Mutating an antibody Fv against an archaeal LSM domain protein

The starting design is an antibody Fv that lies across the strands and adjoining loops of an LSM domain-containing protein from Euryarchaeota. All structures and binding effects here are computed rather than measured, and may be mistaken.

Target sequence: MPAKRKYWDEFERNLGKLVEVHTFDGKVYRGFLSSYEEKHGNIYLERVKEKREIDGEERFEVVEGVGIAFRGHNVTRIIFLER

Starting design: VH: QVQLTESGPGLVAPSQSLSITCTVSGFSLTSYRDHWVRQPPGKGLEWLVVIGSSGSTDYNSALKSRLSISKDNSKSQVFLKMNSLQTDDTAMYYCARQFMDMYWGQGTTLTVSS VL: DIELTQSPATLSVTPGDSVSLSCRASQSVSMMLHWYQQKSHESPRLLIKYTDFLASGIPSRFSGSGSGTDFTLSINSVETEDFGMYFCQQSQQSPYTFGGGTKLEIK

Predicted complex (target, then binder):
């Protein structure tokens, strides 16, 4: 079976679920996977929080706006947080 | 907007079977999960089963031998069957659709009595 | 099965008070803990998903915190519309069990 099909099957199973996205600039985001596009690998998250360090603690802070569209080539990995 | 409506028999005798229908409207997306949850009168909530839009299922193992979930996408309906009903199956039965948030129906009451 | 224990069973408060409701899991549920409100004769209403994410349309006076086994729902300045039952639910492991509930009532 093609590796790309198994890869995108995991995205389909996680629509509407909480995921964690890492980008090449070292930023980390958590949000709800609302859609994805296989052709360019684009990922759209809603209700996004960005990881920040505040007072020596890591916290996820709300990102204003409707959501974040990630260009596929800027994503280093995605972590599916739910089973 | 999104509306879920449960319909069922209301009153059923012990040892008989339950069949409840959840009808969904105002939802155009194709990726979601539909849950059944019950609540005995004056008591807490018990999760029963989920069916995904792909047809995959996961049952509460304590009830799995008596439960069956299915759906008809053309009618936007989800079906719950429960066999071998006993009086302690008396409860409000809810369907809920999961996509980002949870959308609950108003529930339908099942009474299991002679 | 993962058991969720909610405390207190009943909480009597005056509108304007700030309150915290506890949910404790018998084993780690990571951040897969959700909070519901249920008013008399109504369906459950999702308030908080995944520990601390507000559900759509929920006022900011509601917030969640915790991780692993200990979780808290906080209501800052309770309003008269907030009285009712509150349930936690975990989605870490099937069956997706609910807590026994906390009744929030007017003092």
């Amino acid at each position: 079976m093609p590796a790309k099909r198994k890869y995108w099957d995991e995205f389909e199973r996680n629509l509407g679920k909480l995921v964690e996205v890492h980008t090449f600039d070292g930023k980390v985001y958590r949000g709800f996977l609302s859609s994805y596009e296989e052709k360019h690998g684009n990922i759209y998250l809603e209700r996004v929080k960005e990881k920040r360090e505040i007072d020596g603690e890591e916290r996820f802070e709300v990102v204003e706006g409707v959501g974040i569209a990630f260009r596929g080539h800027n994503v280093t990995r995605i972590i599916f947080l739910e089973r | 907007q999104v509306q879920l409506t449960e319909s069922g028999p209301g009153l059923v005798a012990p040892s008989q079977s339950l069949s409840i229908t959840c009808t969904v409207s105002g939802f155009s997306l194709t990726s979601y999960r539909d849950h059944w949850v019950r609540q005995p009168p004056g008591k807490g909530l018990e999760w029963l089963v989920v069916i995904g839009s792909s047809g995959s299922t996961d049952y509460n193992s304590a009830l799995k031998s008596r439960l069956s979930i299915s759906k008809d996408n053309s009618k936007s309906q989800v079906f719950l069957k429960m066999n071998s009903l006993q009086t302690d199956d008396t409860a409000m039965y809810y369907c809920a659709r999961q996509f980002m948030d949870m959308y609950w129906g108003q529930g339908t009451t099942l009474t299991v009595s002679s | 099965d993962i058991e969720l224990t909610q405390s207190p069973a009943t909480l009597s408060v005056t509108p304007g008070d700030s309150v915290s409701l506890s949910c404790r899991a018998s084993q780690s549920v990571s951040m897969m803990l959700h909070w519901y409100q249920q008013k008399s004769h109504e369906s459950p209403r999702l308030l908080i998903k995944y520990t601390d994410f507000l559900a759509s349309g929920i006022p900011s006076r509601f917030s969640g915190s915790g991780s692993g086994t200990d979780f808290t729902l906080s209501i800052n300045s309770v309003e008269t519309e907030d009285f009712g039952m509150y349930f936690c639910q975990q989605s870490q492991q099937s069956p997706y069990t609910f807590g026994g509930g906390t009744k929030l009532e007017i003092k």

Residues are numbered sequentially along each chain, not by an antibody scheme. Heavy-chain S31 rests on target L15, while in CDR-H3, F99 and M100 cover target G16, with M100 also reaching target F32 and E46. Light-chain M31 and M32 lie against target L18, L81 and E82. In CDR-L2, Y50 and F53 share the hydrophobic patch of target L18 and F32, and D52 pairs with target K49. Positive charges meet where heavy-chain R33 nears target K17 and light-chain K49 nears target R47.

Once heavy-chain F99H and light-chain D52Q are in the sequence, affinity is predicted to be far lower. Histidine puts a more polar ring where phenylalanine covers target G16, and glutamine removes the charge that pairs with target K49. Either could be costly, but the mutations come together and the complex cannot be modelled reliably.

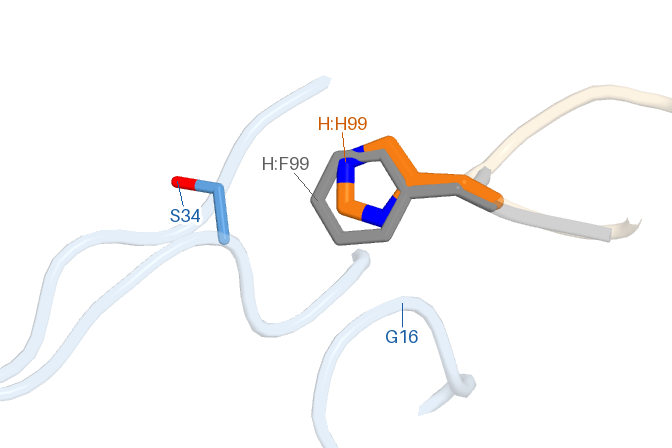
Heavy-chain F99H laid onto the earlier design's pose near target G16 and S34, with the old side chain gray, the new one orange and target residues blue. Throughout, dashed lines are the polar contacts of just the one model drawn; the text follows the consensus of the predictions, so the two can differ.

Computed for light-chain M32R: essentially unaltered binding to the target. Methionine lies against target L81 and E82, whereas arginine hydrogen-bonds to the L81 backbone, and light-chain Y50 loses contact with target F32. The new bond may roughly repay the lost packing. The starting design is retained.

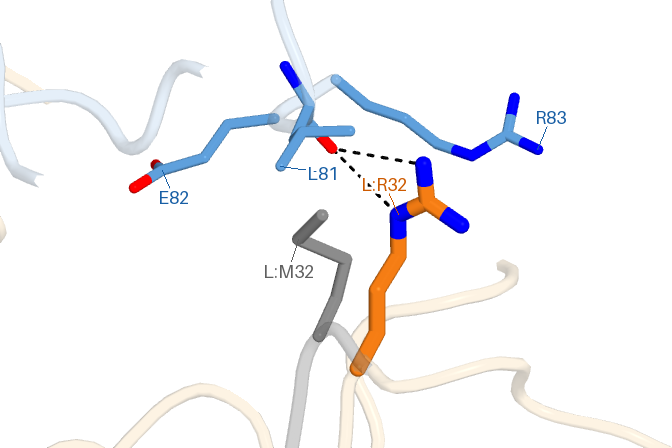
Light-chain M32R beside target L81, E82 and R83.

Carrying heavy-chain S31D, the binder is expected to attach to the target less firmly. The small, neutral serine sits against target L15, and a carboxylate is plausibly a poor neighbor for leucine. With the new pose uncertain, that remains an inference.

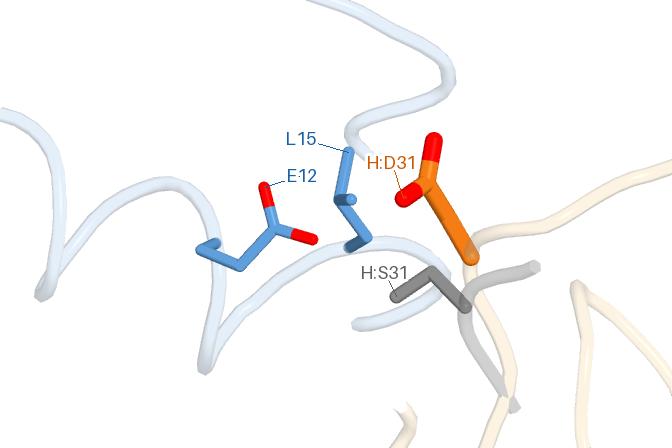
Heavy-chain S31D near target E12 and L15.

With light-chain D52W in the sequence, predicted affinity is lower. Aspartate holds target K49 through a salt bridge and a backbone hydrogen bond. Tryptophan cannot be placed with confidence, but its bulky, neutral ring has no way to replace the charge pair.

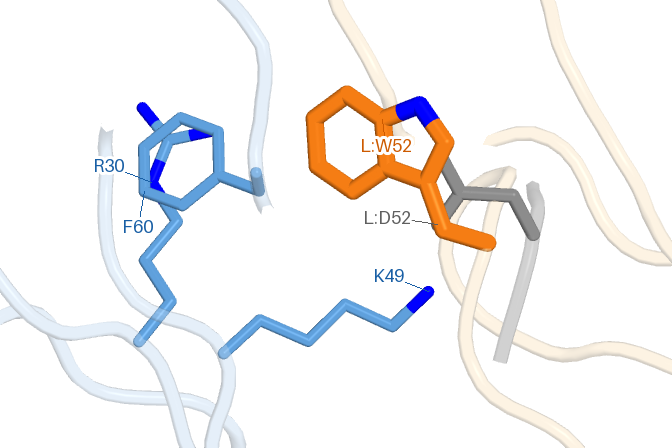
Light-chain D52W with target R30, K49 and F60.

The computed result for light-chain Y50K is much weaker binding. Tyrosine does two jobs, lying against target L18, F32 and E82 and hydrogen-bonding to E82. Lysine might seem a natural partner for that glutamate, yet no dependable pose emerges. The broad aromatic surface probably matters more here than an opposite charge.

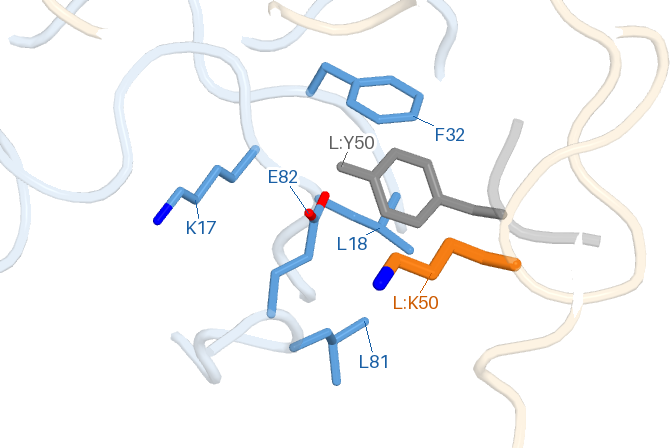
Light-chain Y50K among target K17, L18, F32, L81 and E82.

Carrying light-chain F53I, the binder is predicted to hold the target less firmly. Phenylalanine spans target L18, F32 and K49, while the placement of isoleucine is unresolved. Both are hydrophobic, so the loss suggests that the ring's reach and flat shape count.

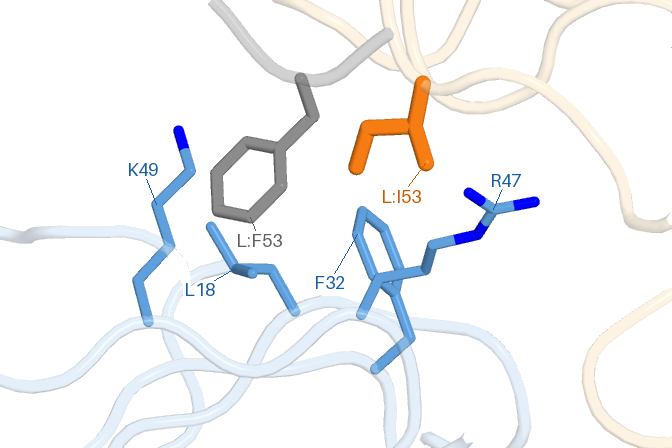
Light-chain F53I with target L18, F32, R47 and K49.

Once heavy-chain S31W and light-chain Y50K are both present, modelled affinity is lower than in the starting design. The serine on target L15 and the tyrosine on target L18, F32 and E82 are both replaced. The drop is smaller than with Y50K alone, so tryptophan may compensate in part, though there is no trustworthy pose to show how.

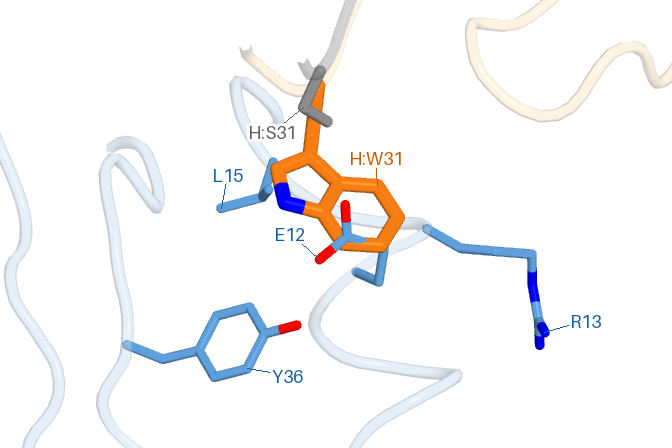
Heavy-chain S31W laid onto the earlier design's pose near target E12, R13, L15 and Y36.

Computed for light-chain D52E: about the same binding. Glutamate keeps the salt bridge to target K49 but not the backbone hydrogen bond. Set beside the glutamine and tryptophan designs, this suggests that negative charge is the useful feature here. With nothing gained, aspartate stays.

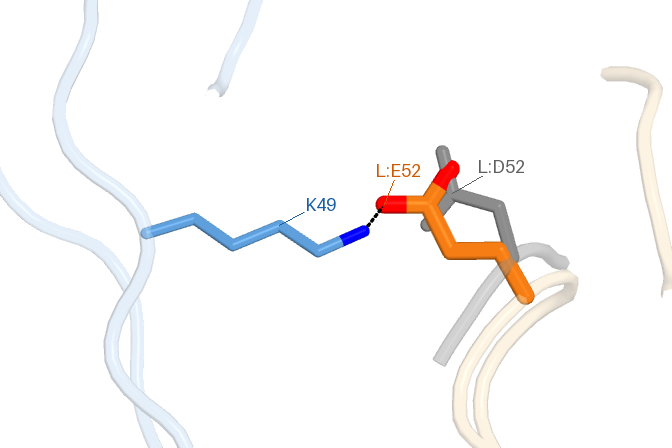
Light-chain D52E beside target K49.

Carrying heavy-chain M100I, the binder is expected to attach far more firmly. Isoleucine keeps methionine's contacts with target G16, F32 and E46, and its backbone now hydrogen-bonds to the backbone of G16. Light-chain K49 also no longer sits close to the like charge of target R47. A stiffer, beta-branched side chain may settle the loop against the glycine, which has no side chain to obstruct a close approach. This becomes the best design so far, and M100I is carried forward.

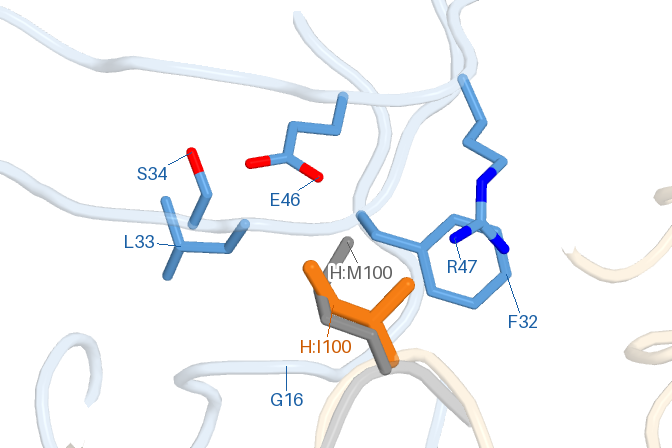
Heavy-chain M100I among target G16, F32, E46 and their neighbors.

Once heavy-chain F99Y is added, predicted affinity is lower than in the best design so far. Either ring lies on target L15 and G16, and tyrosine adds a hydrogen bond to the backbone of target S34. The contacts do not explain the loss, though stripping water from the hydroxyl may cost more than the bond returns.

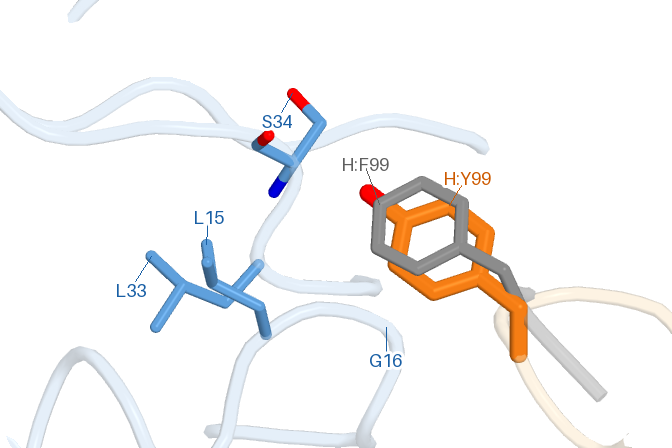
Heavy-chain F99Y with target L15, G16, L33 and S34.

For heavy-chain D101Y, the computation gives much weaker binding. In the best design so far, this aspartate forms a salt bridge with target R47. Tyrosine removes the charge, adds bulk and leaves the binding mode in doubt, which suggests that the bridge helps anchor CDR-H3.

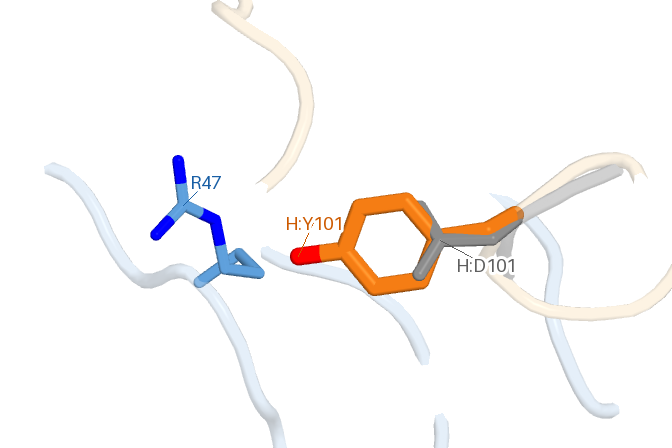
Heavy-chain D101Y beside target R47.

With heavy-chain Q98E, the binder is predicted to grip the target more firmly. Glutamine makes no lasting contact with the target, and glutamate sits near target E82, where like charges would ordinarily repel. The contacts therefore do not account for the gain. Q98E joins M100I in the best design so far.

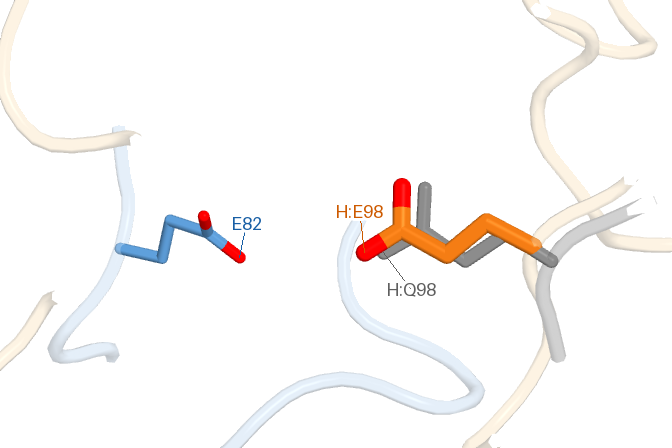
Heavy-chain Q98E near target E82.

Once heavy-chain T30I/R33N is in the sequence, affinity is expected to be about unchanged. Neither residue at position 30 steadily touches the target. Heavy-chain R33 by now forms a salt bridge with target E82 while pressing against the like-charged target K17, whereas asparagine only grazes K17. Heavy-chain E98 also ceases to crowd target E82, so lost attraction and relieved repulsion may cancel. Neither mutation is kept.

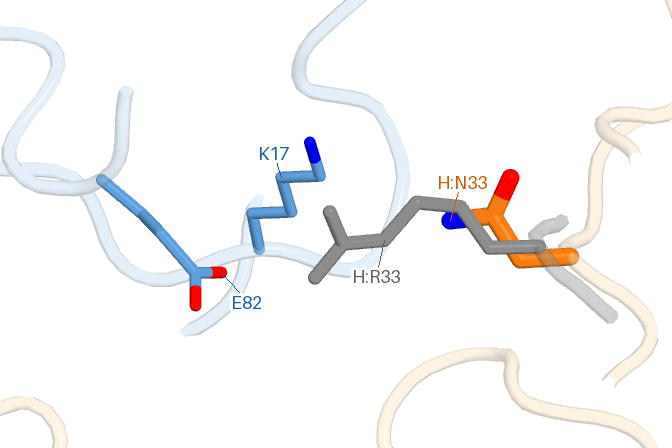
Heavy-chain R33N with target K17 and E82.

Computed for heavy-chain F99Y with light-chain A55I: weaker binding to the target. Light-chain position 55 only brushes target R47, before and after. The tyrosine still covers target L15 and G16, but heavy-chain I100 loses its backbone hydrogen bond to G16. Since F99Y is also unfavorable alone, it is the likelier cause, although A55I is not tested separately.

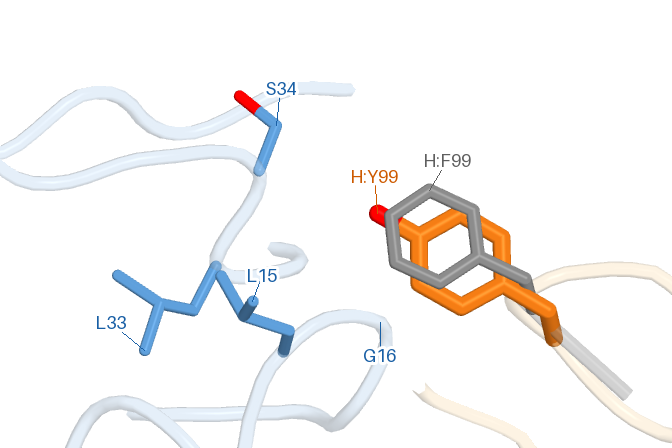
Heavy-chain F99Y near target L15, G16, L33 and S34.

Carrying light-chain M31I/M32L, the binder is modelled as attaching more firmly. Light-chain M31 rests on target L18 and R30, whereas isoleucine only skims these and L81. Leucine at position 32 keeps the contact with target E82 and gives up L81. Elsewhere, heavy-chain R33 gains a hydrogen bond to the backbone of target L15. Shorter, less flexible side chains may let the Fv seat itself better, but neither mutation can be credited alone. Both enter the best design so far.

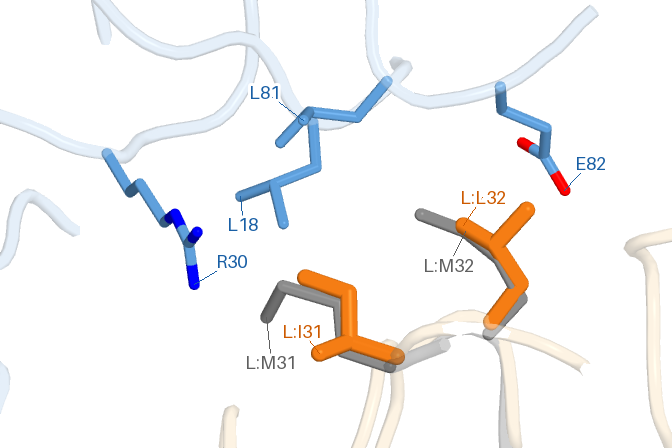
Light-chain M31I/M32L with target L18, R30, L81 and E82.

Once heavy-chain F99Y and light-chain L32Y are introduced, predicted affinity is far lower. Heavy-chain Y99 stays on target L15 and G16, while light-chain Y32 trades contact with target E82 for packing and a backbone hydrogen bond at L81. Heavy-chain R33 leaves target L15 and K17 for a salt bridge with E82, heavy-chain S31 gains a hydrogen bond to the backbone of target E12, and light-chain S91 loses its bond to target E82. The larger ring at position 32 may shift the interface and compound the cost of F99Y. Both mutations are dropped.

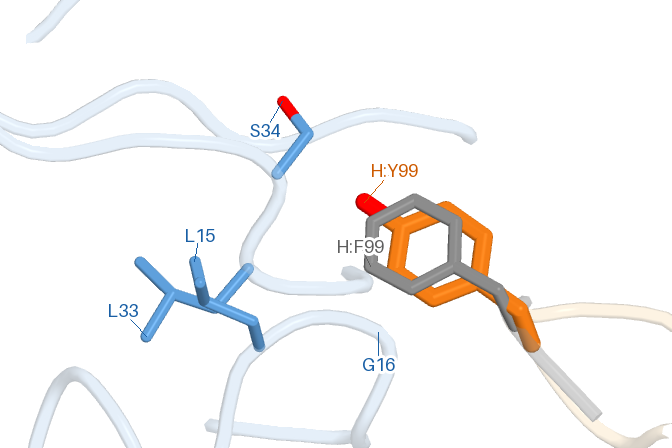
Heavy-chain F99Y beside target L15, G16, L33 and S34.

The best design overall carries heavy-chain Q98E/M100I and light-chain M31I/M32L, and is predicted to bind far more tightly than the start, with a confidently modelled interface.

Final design: VH: QVQLTESGPGLVAPSQSLSITCTVSGFSLTSYRDHWVRQPPGKGLEWLVVIGSSGSTDYNSALKSRLSISKDNSKSQVFLKMNSLQTDDTAMYYCAREFIDMYWGQGTTLTVSS VL: DIELTQSPATLSVTPGDSVSLSCRASQSVSILLHWYQQKSHESPRLLIKYTDFLASGIPSRFSGSGSGTDFTLSINSVETEDFGMYFCQQSQQSPYTFGGGTKLEIK

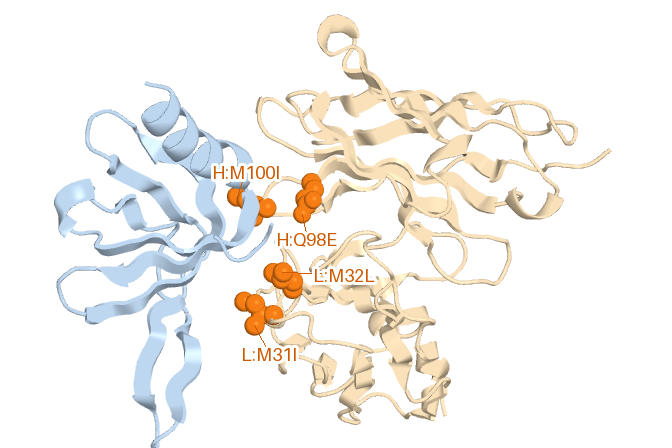
The whole final complex, with the target pale blue, the binder pale orange and side chains that differ from the start as orange spheres.

Against this target, the predictions favor a closely fitted hydrophobic center. Heavy-chain F99 covers target L15 and G16, and heavy-chain I100 lies on target G16, F32 and E46 while bonding to the G16 backbone. Light-chain Y50 and F53 supply aromatic rings for target L18 and F32, and light-chain Y50 and S91 hydrogen-bond to target E82. Around this center, acids suit the target's basic residues: aspartate at heavy-chain 101 for R47, and aspartate or glutamate at light-chain 52 for K49. The predictions also favor glutamate at heavy-chain 98 and the pairing of isoleucine and leucine at light-chain 31 and 32, for less evident reasons.

They disfavor removing either acid that pairs with target R47 or K49, replacing the CDR-L2 rings, putting aspartate beside target L15, or adding a hydroxyl to heavy-chain F99, even when it makes an extra hydrogen bond.